We start with an antibody Fv set against a bacterial protein, the methanol dehydrogenase activator, with both the heavy chain (HC) and the light chain (LC) resting on it. Every structure and binding outcome here is a computed prediction, with no measurement behind it.

Here is the target: MKQPLIKRTKRVLEHEGAILDIYSDYMELPDGKIEKWDYVEHRKGAAAVVPVMADGRILMVRQYRNALDRFTLEIPAGARDSKTEPTIECAARELEEETGYRCENLEFLISLRTTVAFCNELVDVYAARELIPSHQHLDEGEFIDLEPYTLEELSTLIYQGVIQDAKTVAAIMAYKNKYS

And here is the starting design: VH: QVQLQQSDAELVKPGASVKISCKASGYDFIGASIHWVKQKPEQGLEWIGYILDFGVIIKYNEKFKGKATLTADKSSSTAYMQLNSLTSEDSAVYFCKMFSNGYWGQGTTLTVSS VL: DIVMTQSQKFMSTSLGNRVSVTCKASQNVNNRLAWFQQKPGQSPKTLIYSASRRLSGVPDRFTGSGSGTDFTLTINNVQSEDLAEYFCQQSYVEPATFGGGTKLEIK

Backbone model:
């Protein structure tokens, strides 16, 4: 008797997006039936940062999300420049670009698969606990507001459903559990 | 650009209360912070407080505790500031502002006169 | 409360000149400093947030600089439509507080 396996017999590109590729995966089930499953590939992966101010407040960004047609409250994050860019370098760059701070000693916090049901996206999250004002001058900003909150305030916002972004919830709760 | 629409100017008697409204055209206040600012011609600008996500967090400048009450209605997506026990010192233009550094309303002029 | 001081209440300049409006905080406010423009008879408009970040749609002749306690709004190549009052505001410590304003007059 052969081992029962689930295997992909075919992967078909359905749409090439700006940062995502959408496929149909043809999956052979243990009974020999073929099913069509959706698969979304995030080409490069991402990094995120929990920026901790000297007084312990977390510096959050306001990000417009077309998927929700509104501004969300999130930790700074962004896509890697390539599949080979170390995520710590991506995290440092995105922190500086989005907040105007740099941190020389980023601390790895947690690694997240954001949507395993159909997407391979991986987000590495770092904590930045010693923020240094950057000399990088940002002449024109996207509409990204910067809002500091205490961990207690962030917990309230999470449990009341104001913060629903999965990477942000996971990062804040992981940070709180590890450092408080 | 998002434009916040505030209620019309008010002329009221001392001792009364007034409720000023603030609503964005075509934008829901889900997750948003709405700030309120007082401007007097001779005294500049004062921050009154903010209300976040229809009241999940409400913060006041201590100077305005008891004077101002911030509320919001989720069904109409409208923020409100009520001013109580009005005196001539409350005569000013009042602005709402979405987010700390975001969009300003057109202002509501309040005149308290006997 | 953190006191925000704009020492110049009035400034006068000519078209095409460079003007600097200053703002001093009574204690460190990091980069949590915004600049607003208010034209006569209008509501304020945000120009700069986080000390140096221009809001979308603001002309690039407006720049913000500084951190901590000393901040500057620089207007290059002053235009006639820049006739306005300019305010700074800190939002690092509650209550958020405003500077007294600087009125810019164009000769």
């Amino acid at each position: 008797m052969k081992q029962p396996l689930i295997k992909r017999t075919k992967r078909v590109l359905e749409h090439e997006g700006a940062i995502l590729d959408i496929y149909s995966d043809y999956m052979e089930l243990p009974d020999g039936k073929i099913e069509k499953w959706d698969y979304v590939e995030h080409r490069k992966g991402a990094a995120a940062v929990v920026p901790v101010m000297a007084d312990g407040r977390i510096l959050m960004v306001r990000q417009y999300r077309n998927a929700l047609d509104r501004f969300t409250l999130e930790i700074p994050a962004g896509a890697r420049d390539s599949k080979t860019e170390p995520t710590i370098e991506c995290a440092a760059r995105e922190l500086e670009e989005e907040t105007g701070y740099r941190c020389e000693n980023l601390e790895f916090l947690i690694s997240l698969r954001t949507t395993v049901a159909f997407c391979n996206e991986l987000v590495d999250v770092y904590a930045a606990r010693e923020l240094i004002p950057s000399h990088q001058h940002l002449d024109e900003g996207e509409f990204i507001d910067l809002e500091p909150y205490t961990l207690e305030e962030l917990s309230t916002l999470i449990y009341q459903g104001v913060i629903q972004d999965a990477k942000t919830v996971a990062a804040i709760m992981a940070y709180k559990n590890k450092y408080s | 650009q998002v434009q916040l629409q505030q209620s019309d100017a008010e002329l009221v008697k001392p001792g009364a209360s007034v409720k000023i409204s603030c609503k964005a055209s075509g934008y829901d206040f889900i997750g948003a912070s709405i700030h309120w600012v007082k401007q007097k011609p001779e005294q500049g600008l004062e921050w009154i407080g903010y209300i976040l996500d229809f009241g999940v967090i409400i913060k006041y400048n201590e100077k305005f505790k008891g004077k101002a009450t911030l509320t919001a209605d989720k069904s109409s997506s409208t923020a409100y500031m009520q001013l109580n026990s009005l005196t001539s010192e409350d005569s000013a233009v009042y602005f709402c502002k979405m987010f700390s550094n975001g969009y300003w309303g057109q202002g509501t002029t309040l005149t308290v006169s006997s | 409360d953190i006191v925000m001081t704009q020492s110049q209440k009035f400034m006068s300049t000519s078209l095409g000149n460079r003007v600097s409006v200053t703002c001093k905080a009574s204690q460190n406010v990091n980069n949590r400093l915004a600049w607003f423009q208010q034209k006569p008879g209008q509501s304020p408009k945000t120009l700069i947030y986080s000390a140096s970040r221009r809001l979308s749609g603001v002309p690039d002749r407006f720049t913000g600089s500084g951190s901590g306690t000393d901040f500057t709004l620089t207007i290059n190549n002053v235009q006639s439509e820049d006739l306005a009052e300019y305010f700074c505001q800190q939002s690092y410590v509650e209550p958020a507080t405003f500077g007294g304003g600087t009125k810019l007059e164009i000769k």

Numbering runs sequentially along each chain, not by an antibody scheme. Binder residues carry HC or LC; all others are the target's.

On the heavy side, HC Tyr27 lies against Arg70 and Phe71, and HC Phe99 sits among Arg62, Phe71 and Phe143. HC Ser100 and HC Asn101 hydrogen-bond to Asp145. CDR-H2 covers Tyr149, Leu157 and Val162, with HC Lys59 pairing with Glu153. On the light side, CDR-L1 meets Tyr101 and the Leu146 backbone, LC Arg53 reaches Glu97 and Glu98, and LC Tyr92 leans on Met53. This is our first baseline. Each step starts from the baseline, and only an improvement replaces it.

We begin with HC p.Phe99Gly, a CDR-H3 swap predicted to weaken binding greatly. The phenylalanine ring fills the space between Arg62, Phe71 and Phe143, and glycine has no side chain to put there. The variant cannot be placed reliably on the target, so lost packing is a reasonable inference only. We keep the phenylalanine.

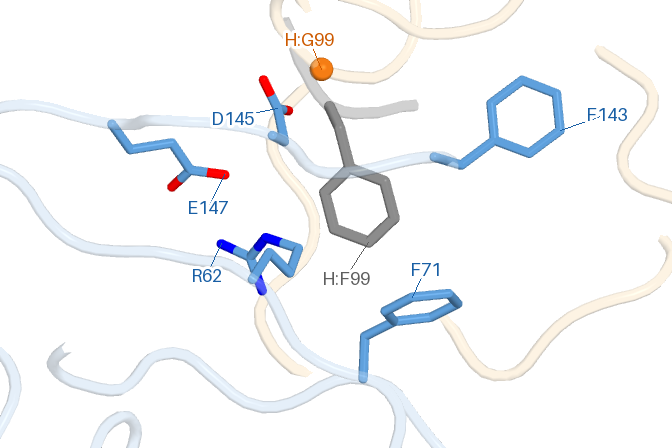
HC p.Phe99Gly, with the old side chain gray, the new residue orange, and target residues including Arg62, Phe71 and Phe143 blue. In every panel, a dashed line is a polar contact in that particular model; the description keeps to bonds found in a majority of the models.

Next, HC p.Gly31Asp + HC p.Phe99Trp renders the binder far less potent in the prediction. The aspartate keeps a backbone hydrogen bond to Arg62 and adds a salt bridge to Arg70. The tryptophan holds Arg62 and Phe71 but trades Phe143 for Asp145. Elsewhere, hydrogen bonds to Glu147 appear, while HC Leu52 leaves Val162. These contacts do not explain so large a drop, and we cannot blame either swap alone. Both are discarded.

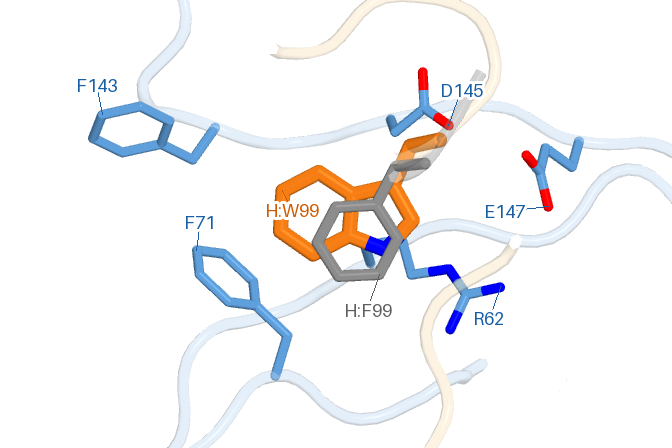
HC p.Phe99Trp among target Arg62, Phe71, Phe143, Asp145 and Glu147.

HC p.Asp53Val + HC p.Ser100Phe is expected to leave the binder less able to bind. In CDR-H2, valine gives up the aspartate's contact with Val162. In CDR-H3, phenylalanine keeps the backbone bond to Asp145, but its ring finds no partner. HC Tyr27 also loses Arg70 and its bond to Phe71, although HC Asp28 picks up Arg70. The added hydrophobic surface seems to go unused, and the baseline stands.

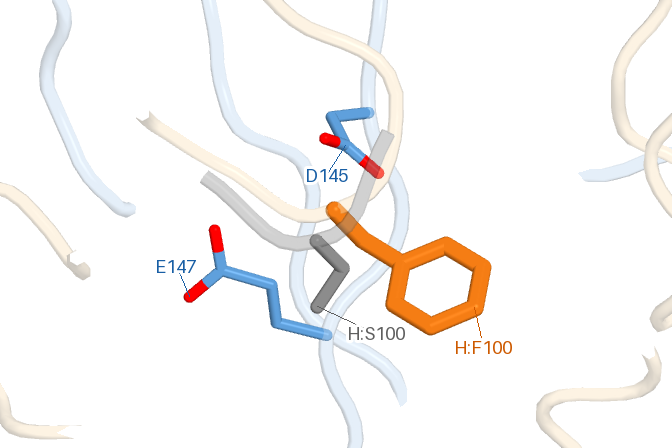
HC p.Ser100Phe beside target Asp145 and Glu147.

With HC p.Ser100Asn + LC p.Asn30Gly in place, the binder is predicted to outbind the baseline. HC Asn100 keeps the backbone bond to Asp145. LC Gly30 only grazes Tyr101, where asparagine made a hydrogen bond, but the backbone of LC Asn31 now bonds to that tyrosine. LC Arg53 lets go of the Glu98 backbone. Glycine's flexibility may let CDR-L1 settle differently, though the swaps are not tested separately. We carry both forward.

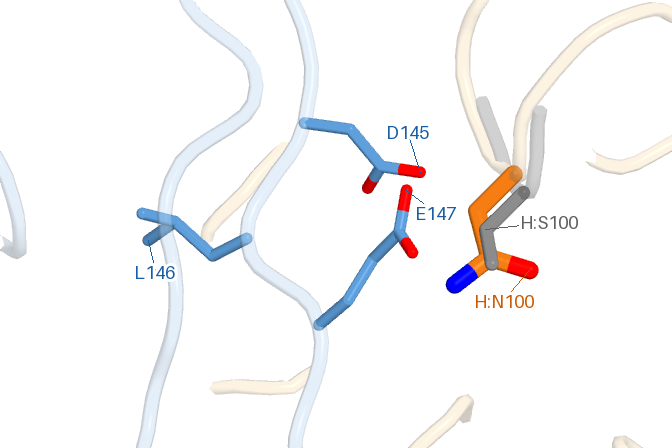
HC p.Ser100Asn with target Asp145, Leu146 and Glu147.

With HC p.Phe99Asn, modelled binding is weaker than for this new baseline. Here the ring lies against Arg62, Phe71 and Asp145, whereas asparagine touches only Arg62, hydrogen-bonding to it. A polar bond apparently does not repay the loss of nonpolar contact with Phe71, so phenylalanine stays.

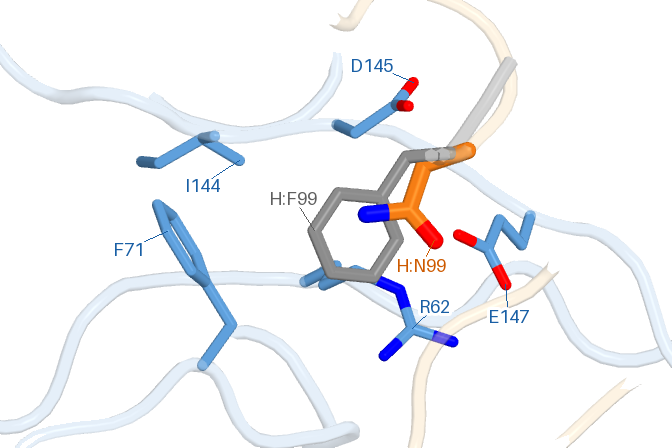
HC p.Phe99Asn near target Arg62, Phe71 and Asp145.

What about LC p.Leu55Val? Predicted engagement is comparable to the baseline. This CDR-L2 leucine touches Phe143 in the starting design but has no consistent partner in the current one, and valine merely brushes Glu140. Little seems to be at stake, and we keep leucine.

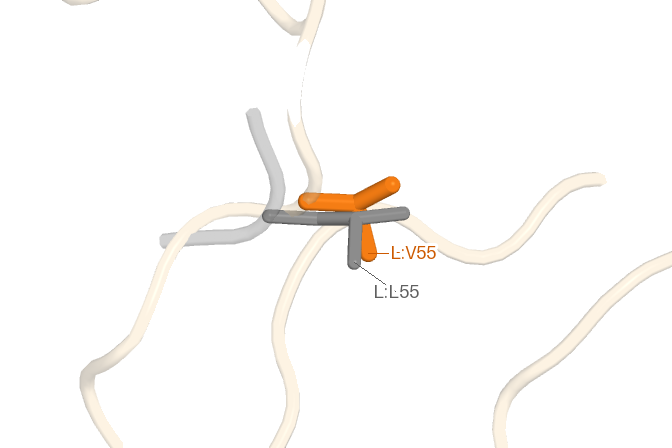
LC p.Leu55Val, with no target residue close enough to draw.

In CDR-L1, LC p.Arg32Leu strengthens predicted binding. Arginine lies against Leu146 and hydrogen-bonds to its backbone. Leucine gives up that bond and nestles among Leu59, Leu146 and Pro148. These are all nonpolar, so the likely explanation is that a compact hydrocarbon suits the patch better than a long, charged side chain that is costly to take out of water. This swap is made alone, so it earns the credit and joins the baseline.

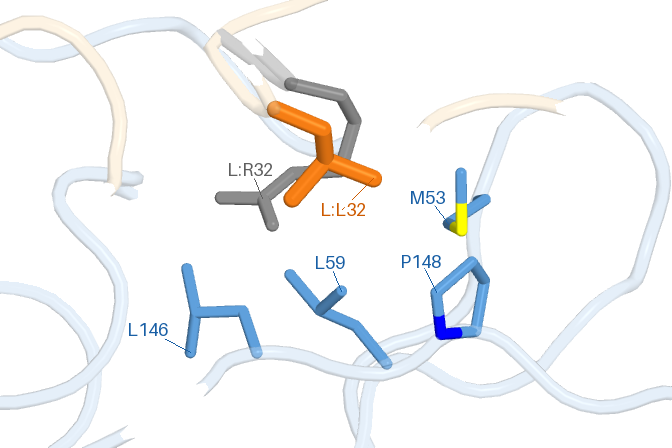
LC p.Arg32Leu among target Met53, Leu59, Leu146 and Pro148.

HC p.Gly31Ser makes the modelled binder neither more nor less potent. Both residues bond to Arg62 through the CDR-H1 backbone, which needs no particular side chain, and the hydroxyl adds no contact. Glycine remains.

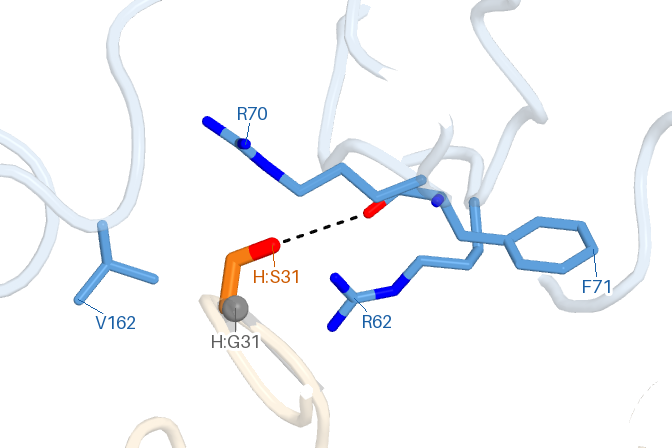
HC p.Gly31Ser near target Arg62, Arg70, Phe71 and Val162.

HC p.Asn101Ser + LC p.Asn31Ile is expected to leave the binder about as able to bind as before. Serine still hydrogen-bonds to Asp145 but loses the asparagine's packing there. Isoleucine gives up a bond to the Thr99 backbone, keeps its hold on Tyr101, and spreads onto Gly100 and Pro133, while LC Ser67 also reaches Pro133. The swaps might cancel, or each might do little. Neither is adopted at this step.

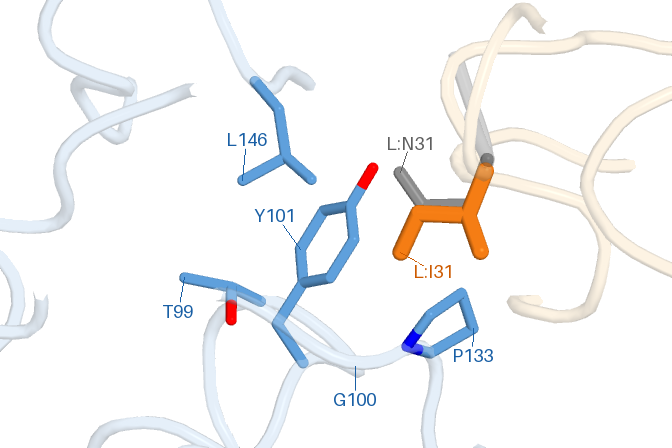
LC p.Asn31Ile beside target Thr99, Gly100, Tyr101 and Pro133.

With LC p.Asn31Ile + LC p.Arg53Thr, the binder is computed to outbind the baseline. Isoleucine again covers Gly100, Tyr101 and Pro133. In CDR-L2, arginine's long reach to Glu97, Glu98 and Leu138 gives way to a threonine hydrogen bond with Gln136. LC Ser50 now engages Gln136 too, and HC Ile57 gains Tyr149. Perhaps the shorter side chain lets the loop sit closer. The previous step points toward threonine as the difference, but it may need the isoleucine alongside. Both enter the baseline.

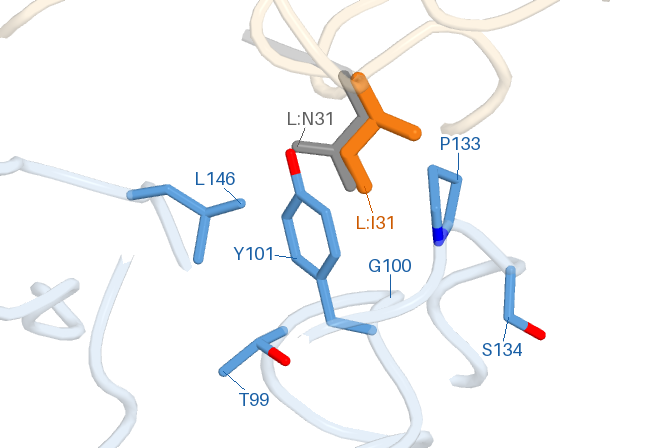
LC p.Asn31Ile with target Gly100, Tyr101, Pro133 and Ser134.

With HC p.Ile30Glu + LC p.Val93Ser, predicted binding is about the same as for the baseline. Glutamate replaces isoleucine's packing against Arg70 with a salt bridge, plausibly an even trade, since arginine offers both a hydrocarbon stem and a charged tip. In CDR-L3, serine loses only valine's faint touch on Arg57. We take neither.

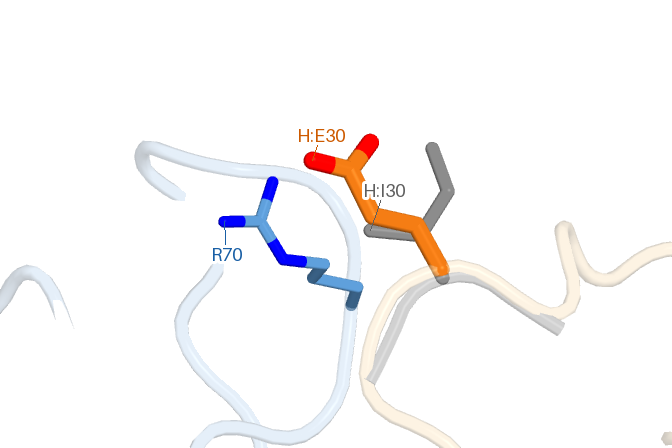
HC p.Ile30Glu next to target Arg70.

Now take HC p.Asn101Ser alone: computed engagement is comparable to the baseline. Serine preserves the backbone and side-chain hydrogen bonds to Asp145, while the packing there disappears. So do the contacts of HC Ile57 with Tyr149 and LC Ser52 with His135. This suggests that hydrogen bonding is the position's main job, and either small polar residue can do it. Asparagine stays.

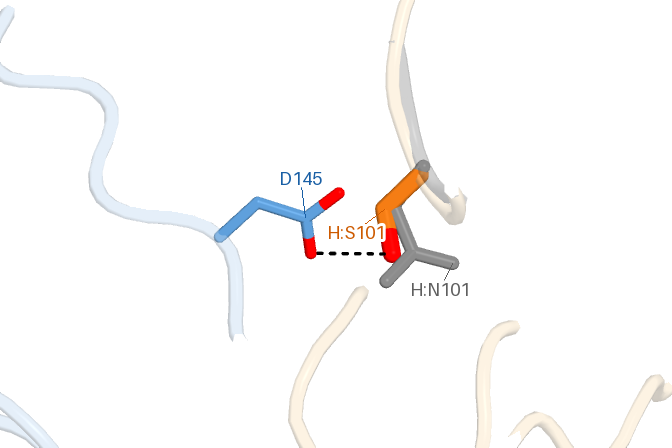
HC p.Asn101Ser next to target Asp145.

HC p.Asp53Gly + HC p.Phe99Ile leaves predicted binding essentially as it is. Glycine retains only a trace of the aspartate's contact with Val162. Isoleucine covers Arg62 and Phe71, as the ring does, and also reaches Phe143 and Asp145. Nearby, HC Tyr27 shifts from Arg70 to Tyr64 and loses its bond to Phe71, while HC Met98 comes against that ring. So HC position 99 seems to need hydrophobic bulk more than aromaticity, at least in this pairing. The baseline is unchanged.

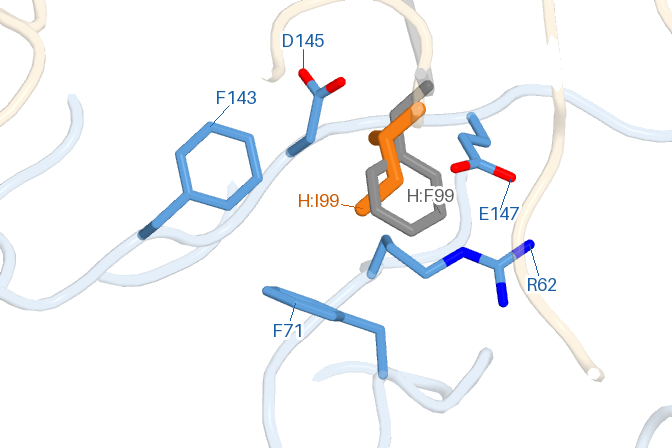
HC p.Phe99Ile among target Arg62, Phe71, Phe143 and Asp145.

The HC p.Ala32Asn + HC p.Asn101Ser variant is expected to bind about as well as the baseline. Alanine's glancing contact with Arg62 becomes a hydrogen bond, and serine again keeps the bonds to Asp145 without the packing. HC Phe99 gains Phe143, but HC Tyr27 makes the same shift toward Tyr64, losing its bond to Phe71. Gains and losses may balance, and we leave both swaps behind.

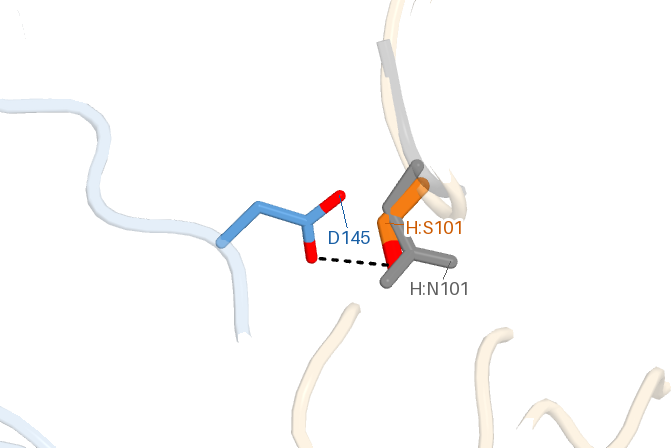
HC p.Asn101Ser shown with target Asp145.

With LC p.Tyr49Met + LC p.Tyr92Glu, the binder is predicted to match the baseline. The framework methionine loses tyrosine's bond to the Ile144 backbone but lies along Phe143, Ile144 and Asp145. In CDR-L3, glutamate gives up Met53, keeps the backbone bond to Arg57 and adds a salt bridge to it. It also comes close to Asp55, whose like charge may offset that attraction. Both tyrosines stay.

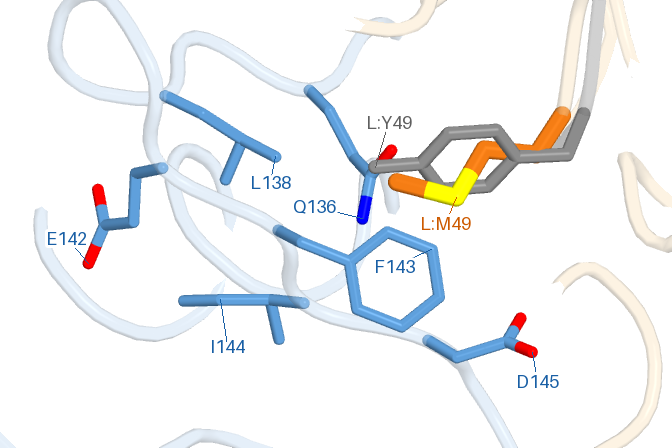
LC p.Tyr49Met near target Phe143, Ile144 and Asp145.

With LC p.Glu94Asp, modelled binding is about the same as for the baseline. Neither acid makes a lasting contact with the target, which is probably why shortening this CDR-L3 side chain matters so little. We keep glutamate.

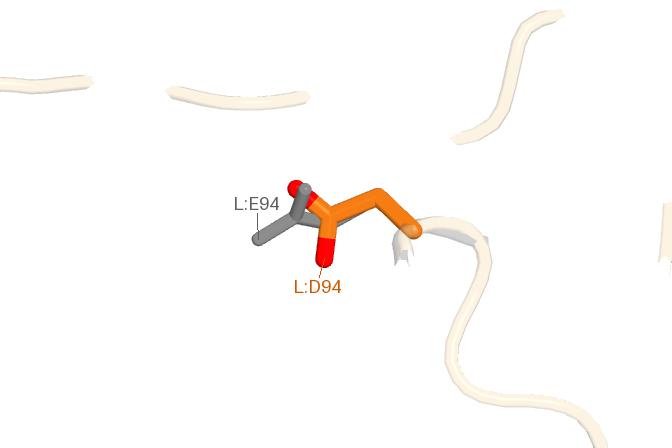
LC p.Glu94Asp, with no target residue near enough to show.

That leaves our best design, HC p.Ser100Asn + LC p.Asn30Gly + LC p.Asn31Ile + LC p.Arg32Leu + LC p.Arg53Thr. It is predicted to bind far better than the starting design, and its interface is modelled with confidence.

Here is its sequence: VH: QVQLQQSDAELVKPGASVKISCKASGYDFIGASIHWVKQKPEQGLEWIGYILDFGVIIKYNEKFKGKATLTADKSSSTAYMQLNSLTSEDSAVYFCKMFNNGYWGQGTTLTVSS VL: DIVMTQSQKFMSTSLGNRVSVTCKASQNVGILLAWFQQKPGQSPKTLIYSASTRLSGVPDRFTGSGSGTDFTLTINNVQSEDLAEYFCQQSYVEPATFGGGTKLEIK

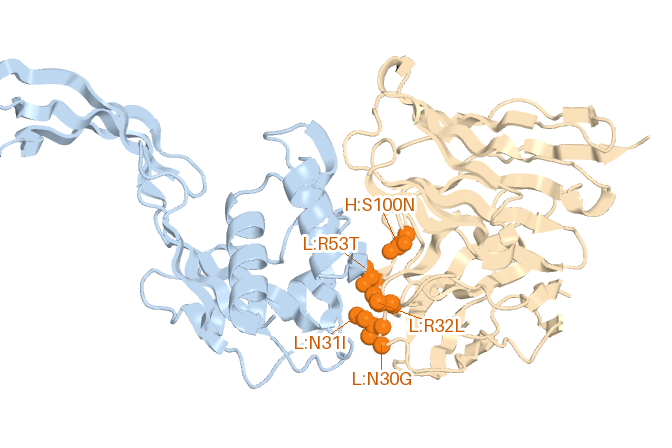
The whole final complex, with the target pale blue, the binder pale orange, and side chains that differ from the start as orange spheres.

So what does this target want? On the light chain, the predictions most clearly favor leucine over arginine at LC 32, facing Leu59, Leu146 and Pro148. They also favor two pairs whose members cannot be credited separately. One is a nonpolar isoleucine at LC 31, against Tyr101 and Pro133, with a short, polar threonine at LC 53, bonding to Gln136. The other is glycine at LC 30 with asparagine at HC 100, which in the final model bonds to Asp145 and the Leu146 backbone.

On the heavy chain, they favor a substantial hydrophobic residue at HC 99, against Arg62 and Phe71: phenylalanine, or possibly isoleucine. HC 101 suits a small hydrogen-bonding partner for Asp145. Around these, the best design retains HC Tyr27 against Arg70 and Phe71, the aliphatic CDR-H2 residues over Tyr149, Leu157 and Val162, and HC Lys59 opposite Glu153, although no step tests them.

The predictions argue against glycine or asparagine at HC 99, against tryptophan there combined with aspartate at HC 31, and against valine at HC 53 combined with phenylalanine at HC 100. Nor do the variants with extra salt bridges to Arg70 or Arg57 come out ahead. What they favor is nonpolar side chains of fitting size on the target's nonpolar patches, with the hydrogen bonds to Asp145 kept intact.